The binder covered a mostly helical surface of the target, along with a stretch of loop at the end of the chain. Leucine, alanine and tryptophan side chains lay there among lysines and an aspartate. The target was a group II intron maturase-specific domain-containing protein from Paenibacillus, and the binder was a nanobody. All structures and effects on binding came from computation rather than experiment.

Target sequence: MRSRSLLEHVEWLNPKIQGWRNYYYTNYSQLKLAKLDWYILQRLTRWYAKKRQRRRWMGSLQEVKYTAKQCGLKTLL

Starting nanobody: QVQLVESGGGLVQAEGSLRLSCLVSGDSDGAIFMGWYRQAPGKQREFVARIDYLDRTVYADSVRGRFTISKDNSKKTLYLQMGSLQPEDTAVYYCRLFAPDDYWGQGTQVTVSS

Predicted starting complex, target first:
Amino acid sequence: MRSRSLLEHVEWLNPKIQGWRNYYYTNYSQLKLAKLDWYILQRLTRWYAKKRQRRRWMGSLQEVKYTAKQCGLKTLL
Amino acid sequence: QVQLVESGGGLVQAEGSLRLSCLVSGDSDGAIFMGWYRQAPGKQREFVARIDYLDRTVYADSVRGRFTISKDNSKKTLYLQMGSLQPEDTAVYYCRLFAPDDYWGQGTQVTVSS
């Protein structure tokens, strides 16, 4: 599998997140949507930490948050 | 865990301004959003504003253009700048943090006199 930059990962995720939002928005509470957003952030951060060979994924969290903002990551909430 | 302490409430005349603060203590690195809610006497708690982890903001229609939510990560503080205050804004204001557990502050009273 080709290595991906964080931007490429966000570009892959965004249409999926948009599709999930369109489906779930009327069927799920705001808290449930926020929990799904947390799950996406957690999985993205774990992937990023593994790619960078980091021992603790939480150490990558702030970098992923910053980069996801710059790359235009969509959210369910 | 996480604790939220609001401050900055008080009595203000109509058309006045206040800035509310919410100090966050504990581990809030997993926060998805923070927000402000309010409850007037005899009414249900209602949404005022939120800011998410990507710094996107949402406002209730009743406060749009008059209130501004912001945060200062270095001070671990969420703010609500309230302008053009009216008696209808009188309420207890609550800070909320979702991370992924749901945390609420104790509230701070805002009273707007006519």

Residues were numbered sequentially along each chain, without an antibody scheme, and every swap was in the binder. At the start, the binder's CDR1 and CDR3 loops lay against the target helix bearing Ala34 and Trp38, while CDR2 covered the region from target Lys65 to Leu77.

The first design combined Gly30 to Pro, Tyr53 to Leu, Leu54 to Val and Asp55 to Phe, and was predicted to bind far worse. Tyr53 had rested on target Leu41, Lys65 and Thr75, and Asp55 had formed a salt bridge with target Lys69. No reliable pose emerged, so the loss of that ring and that charge could only be suspected as causes.

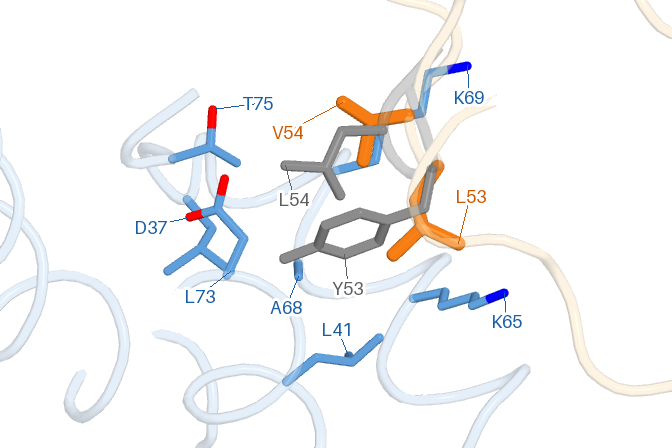
Leu54 to Val and Tyr53 to Leu, laid onto the earlier pose near target Leu41, Lys65 and Leu73, with old side chains gray, new ones orange and target residues blue. Here and below, any dashes link polar atoms that lie close in one sampled model; the text counts only contacts that most of the models share.

Swapping Ile32 to Leu, Phe33 to Val, Phe98 to Leu and Pro100 to Tyr was expected to reduce affinity sharply. The original residues had together covered target Ala34, Trp38 and their neighbours. The replacements were also largely hydrophobic, yet the binder could not be placed with confidence, suggesting that shape mattered too.

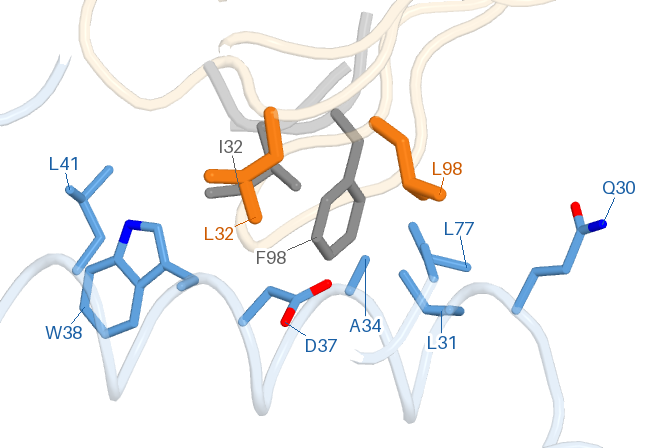
Ile32 to Leu and Phe98 to Leu beside target Leu31, Ala34 and Trp38.

Together, Phe33 to Met, Arg50 to Thr, Asp55 to Lys and Phe98 to Ile were predicted to be very harmful. Phe33 and Arg50 had both leaned on target Leu77. The new contacts were uncertain, but a lysine at binder position 55 may have turned attraction to target Lys69 into repulsion.

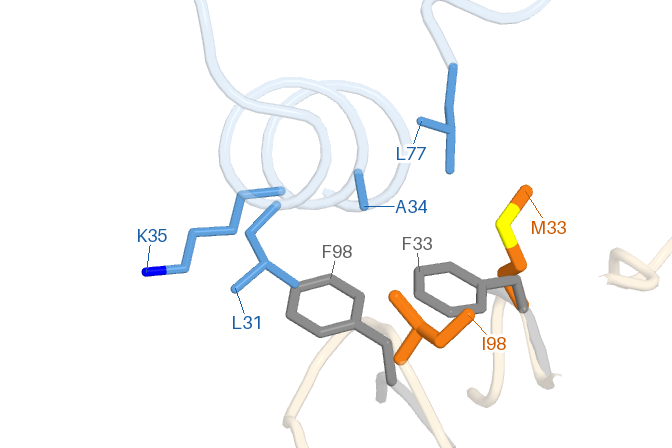
Phe33 to Met and Phe98 to Ile, laid onto the earlier pose near target Ala34 and Leu77.

A design with Asp29 to Phe, Gly30 to Leu, Phe98 to Ile and Pro100 to Ala was predicted to bind much worse. The Asp29 contact with target Lys65 had been a backbone hydrogen bond, and Pro100 had sat against target Trp38. Bulkier residues might have distorted CDR1, though there was no dependable structure to show it.

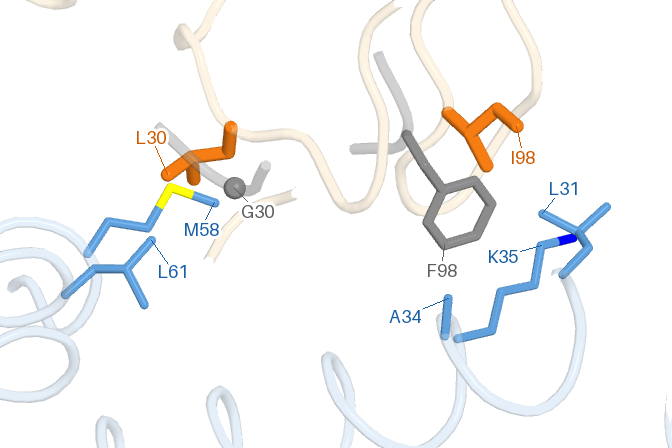
Gly30 to Leu and Phe98 to Ile with target Leu31, Lys35, Met58 and Leu61.

Pairing Ile32 to Ala with Leu54 to Asp was expected to reduce affinity greatly. Ile32 had touched target Ala34, Asp37 and Trp38, while Leu54 had nestled against target Ala68, Lys69 and Leu73. The pose became uncertain, plausibly because one swap removed nonpolar surface and the other put a charge on a greasy patch.

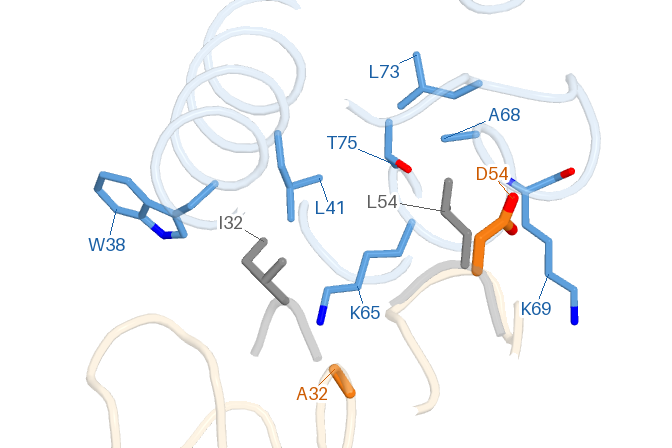
Leu54 to Asp and Ile32 to Ala, overlaid on the earlier pose near target Trp38, Ala68 and Leu73.

The combination of Gly30 to Trp, Ala31 to Asp, Leu54 to Trp and Pro100 to Trp was predicted to be strongly harmful. Gly30 and Ala31 had only grazed the target, whereas Leu54 and Pro100 already fitted against it. The tryptophans may have been too large, but no convincing complex was available to check.

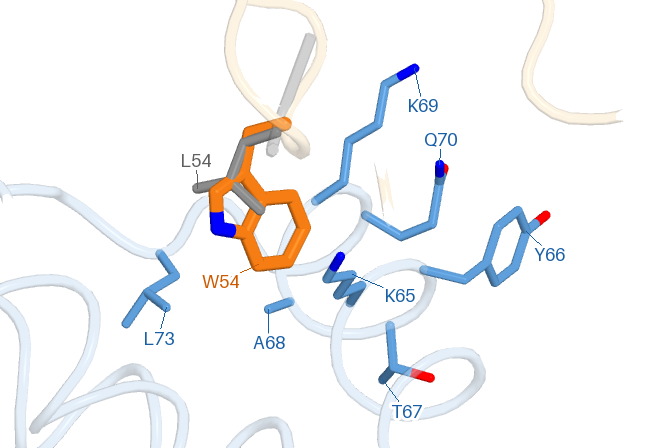
Leu54 to Trp, laid onto the earlier pose beside target Ala68, Lys69 and Leu73.

Gly30 to Ser, Phe33 to Ile, Phe98 to Leu and Pro100 to Phe were predicted to be harmless as a set, with binding about unchanged. Ser30 met target Trp38, Ile33 kept target Leu77, Leu98 lay on target Gln30, Leu31 and Ala34, and Phe100 reached target Lys35. Binder Arg96 gained a hydrogen bond to target Gln30, while binder Asp29 lost its bond to target Lys65. Gains and losses apparently balanced, and the swaps were not kept.

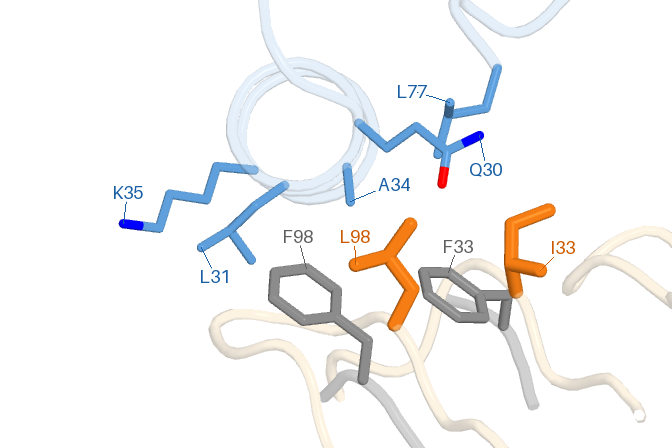
Phe98 to Leu and Phe33 to Ile beside target Gln30, Leu31, Ala34 and Leu77.

With Ile32 to Phe, Arg50 to Phe, Tyr53 to Gln and Phe98 to Gln, the nanobody was predicted to bind far worse. Its pose shifted: position 50 moved from target Leu77 to Leu31 and Ala34, and position 53 moved to target Trp38 and Val64. Phe32 and Gln98 hardly reached the surface. New salt bridges to target Lys65 and Asp37 seemingly could not replace the lost packing.

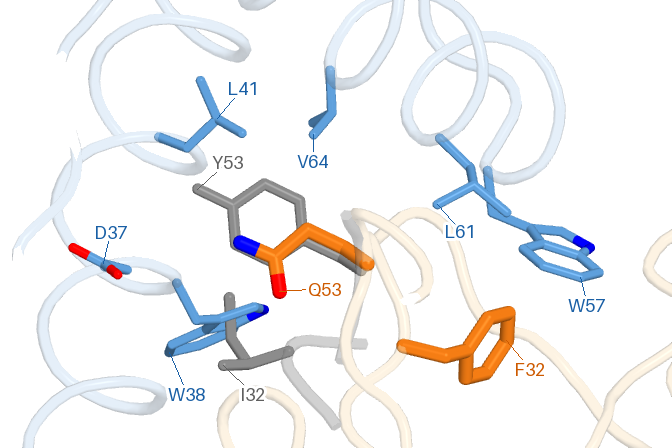
Tyr53 to Gln and Ile32 to Phe near target Trp38, Leu61 and Val64, with the old binder laid onto the new pose.

Changing Arg50 to Trp, Arg56 to Asp, Arg96 to Ala and Phe98 to Tyr was expected to reduce affinity severely. Arg56 had hydrogen bonded to the backbone of target Leu73, and aspartate lacks both the reach and the donor groups of arginine. With no settled pose, this remained one possible cause among several.

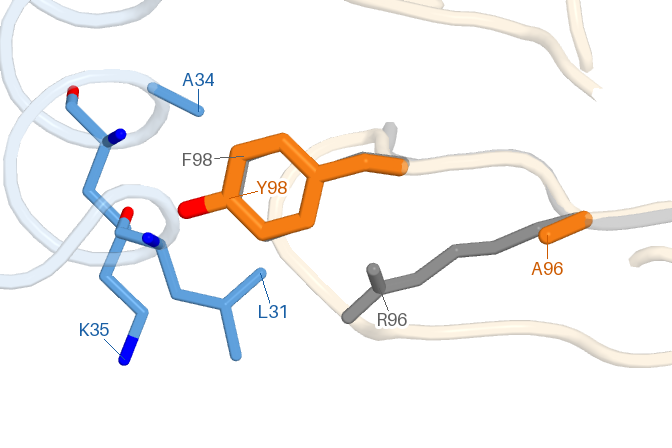
Phe98 to Tyr and Arg96 to Ala, overlaid on the earlier pose near target Leu31, Ala34 and Lys35.

The next design, Gly30 to Trp, Asp52 to Gln, Tyr53 to Glu and Leu54 to Ile, was predicted to bind much worse. Its contacts could not be trusted. Glutamate probably suited target Leu41 less well than the tyrosine ring had, and Trp30 may have crowded target Trp38 and Leu61, which glycine had merely brushed.

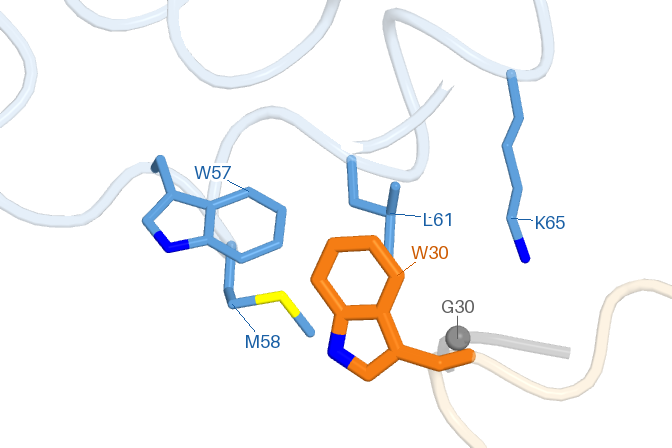
Gly30 to Trp, laid onto the earlier pose beside target Trp57, Met58 and Leu61.

Ala31 to Gly, Phe33 to Glu, Tyr53 to Ser and Arg96 to Gln were jointly predicted to be very harmful. They removed the rings that had covered target Ala34, Leu77 and Leu41, and no clear binding mode remained. Glu33 might also have been repelled by nearby target Asp37.

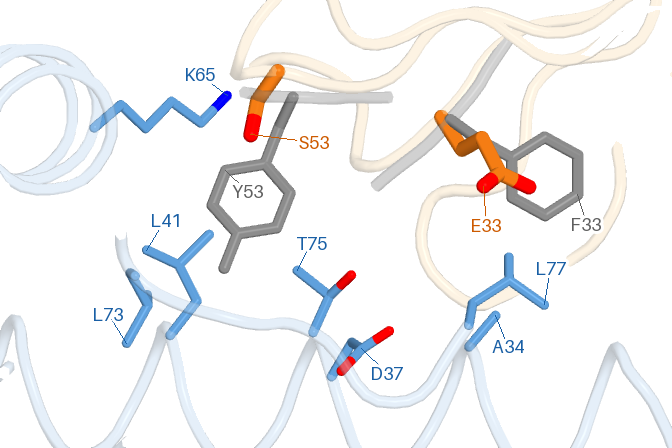
Tyr53 to Ser and Phe33 to Glu, overlaid on the earlier pose near target Asp37, Leu41 and Leu77.

Swapping Ala31 to Val and Arg56 to Trp was expected to reduce affinity steeply. Ala31 had only skimmed target Lys65, so the bond from Arg56 to the target Leu73 backbone seemed the likelier loss, although the pose was too uncertain to tell. The starting nanobody remained the running best.

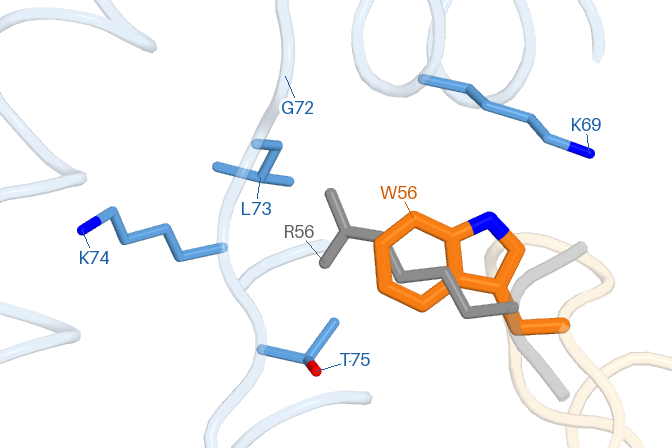
Arg56 to Trp beside target Gly72, Leu73, Lys74 and Thr75.

Pairing Phe33 to Tyr with Ala99 to Pro was expected to enhance affinity. Tyr33 kept the contacts with target Ala34 and Leu77 and added a hydrogen bond to target Asp37, a natural partner for its hydroxyl. Ala99 had made no lasting contact, whereas Pro99 lay against target Ala34, Lys35 and Trp38 and may have stiffened CDR3. Either swap could have supplied the gain, and both entered the running best.

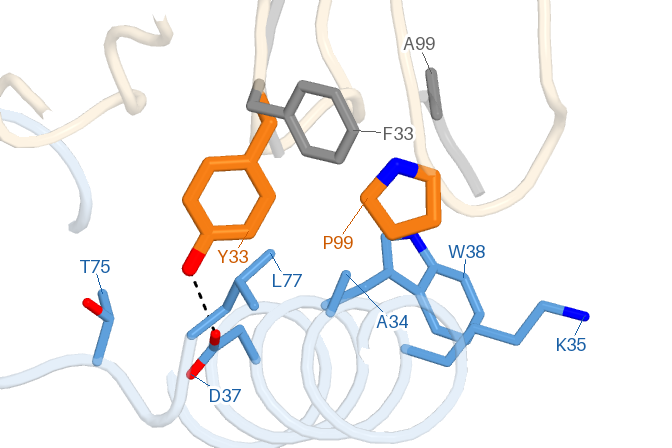
Phe33 to Tyr and Ala99 to Pro with target Ala34, Asp37, Trp38 and Leu77.

On that background, Gly30 to Asp, Arg50 to Phe, Asp52 to Asn and Tyr53 to Phe were predicted to be helpful. Asn52 hydrogen bonded to target Thr75, which aspartate had scarcely reached, perhaps because an amide can donate as well as accept. Phe53 held target Leu41 and Lys65 and also met Thr75, Phe50 stayed on target Leu77, and Asp30 made only glancing contacts. Binder framework residues Tyr37 and Phe47 engaged target Gln30, while binder Arg56 lost a bond to target Thr75. All four swaps were carried forward.

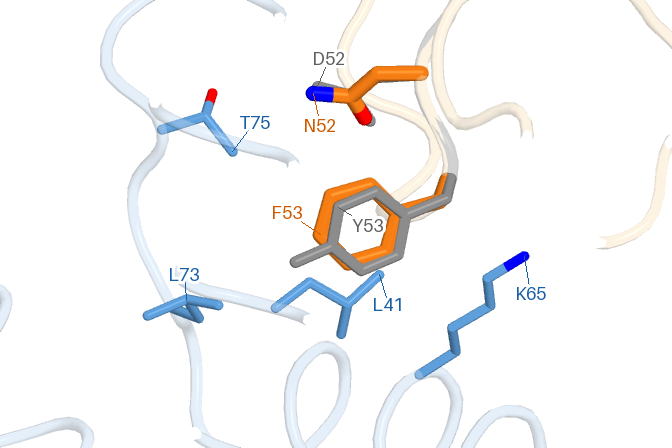
Tyr53 to Phe and Asp52 to Asn beside target Leu41, Lys65, Leu73 and Thr75.

Adding Asp30 to Asn, Ile32 to Pro, Phe50 to Arg and Val58 to Thr gave a design predicted to bind better. Asn30 formed a hydrogen bond with target Trp57. Pro32 kept target Trp38 but left Asp37, Arg50 still lay on target Leu77, and Thr58 had no persistent contact. Target Leu73 gained packing from binder Phe53 and a backbone bond from binder Arg56. These gains apparently outweighed losing the framework contacts and a bond from binder Tyr33 to target Thr75, and this design became the running best.

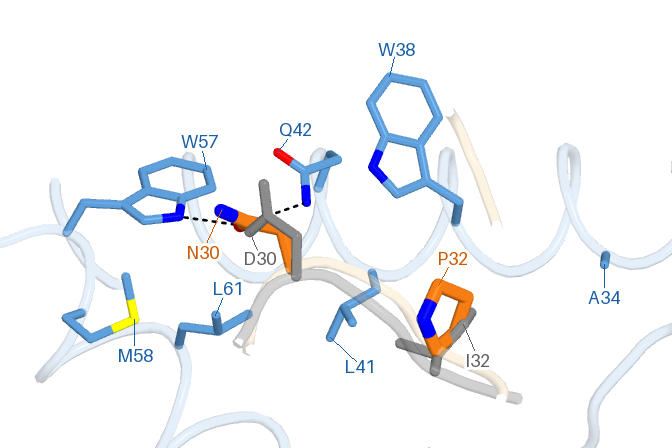
Asp30 to Asn and Ile32 to Pro near target Trp38, Trp57 and Met58.

Ser28 to Ile, Asn30 to Ser, Ala31 to Phe and Pro32 to Ile were together expected to reduce affinity. The shorter Ser30 lost the bond to target Trp57. Although Ile32 touched target Trp38 and Leu41, the other hydrophobic additions found little: Ile28 had no stable partner, and Phe31 only brushed target Lys65. The swaps were dropped.

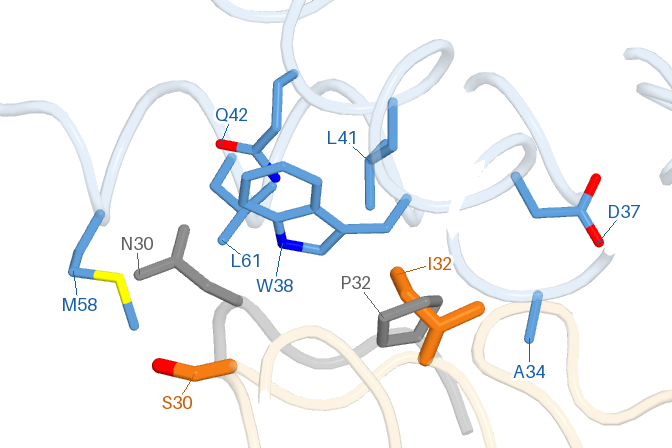
Asn30 to Ser and Pro32 to Ile near target Trp38, Leu41 and Met58.

A design carrying Asn30 to Ser, Pro32 to Ile, Asn52 to Asp and Phe53 to Tyr was predicted to bind worse. The bond to target Trp57 again disappeared, and Tyr53 lost the packing that phenylalanine had made with target Leu73 and Thr75. Position 52 only grazed target Thr75 before and after. This design and the previous one shared Ser30 and Ile32, which cast suspicion on that pair without separating them.

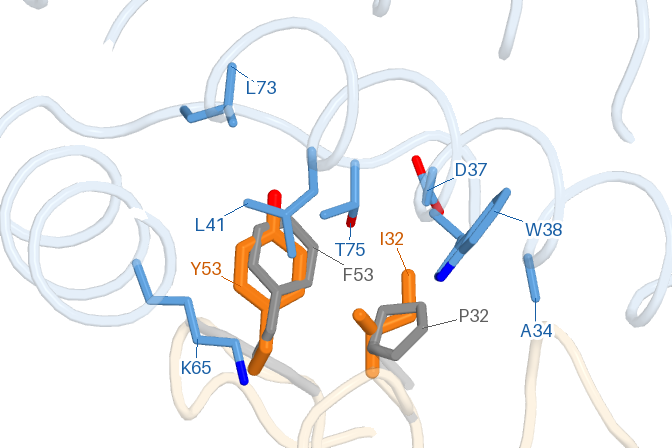
Phe53 to Tyr and Pro32 to Ile beside target Trp38, Leu41, Leu73 and Thr75.

The overall best design was predicted to bind far better than the start. It carried Gly30 to Asn, Ile32 to Pro, Phe33 to Tyr, Asp52 to Asn, Tyr53 to Phe, Val58 to Thr and Ala99 to Pro.

Final nanobody: QVQLVESGGGLVQAEGSLRLSCLVSGDSDNAPYMGWYRQAPGKQREFVARINFLDRTTYADSVRGRFTISKDNSKKTLYLQMGSLQPEDTAVYYCRLFPPDDYWGQGTQVTVSS

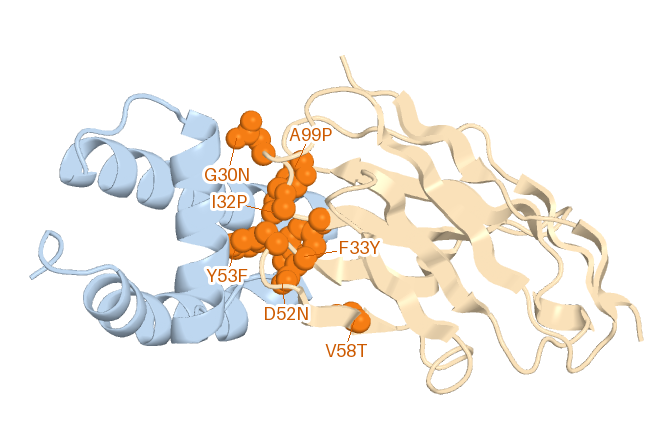
The whole final complex, with the target pale blue, the binder pale orange and side chains that differ from the start as orange spheres.

The predictions favored compact nonpolar residues around target Trp38, supplied by binder Pro32, Pro99 and Pro100. They favored aromatic rings nearby: binder Tyr33 bonding to target Asp37, Phe98 on target Ala34 and Leu77, and Phe53 on target Leu41 and Leu73. Binder Leu54 covered target Ala68 and Leu73, and either arginine or phenylalanine at position 50 served target Leu77. The preferred polar partners were binder Asn30 for target Trp57, binder Asp55 for target Lys69, and binder Arg56 for the target Leu73 backbone.

The predictions disfavored designs with bulky hydrophobic residues at binder position 30, no aromatic ring at 53, an acid at 33, or any tested replacement at 54, 55 or 56. Because swaps always came in groups, each of these preferences was an inference from combined changes.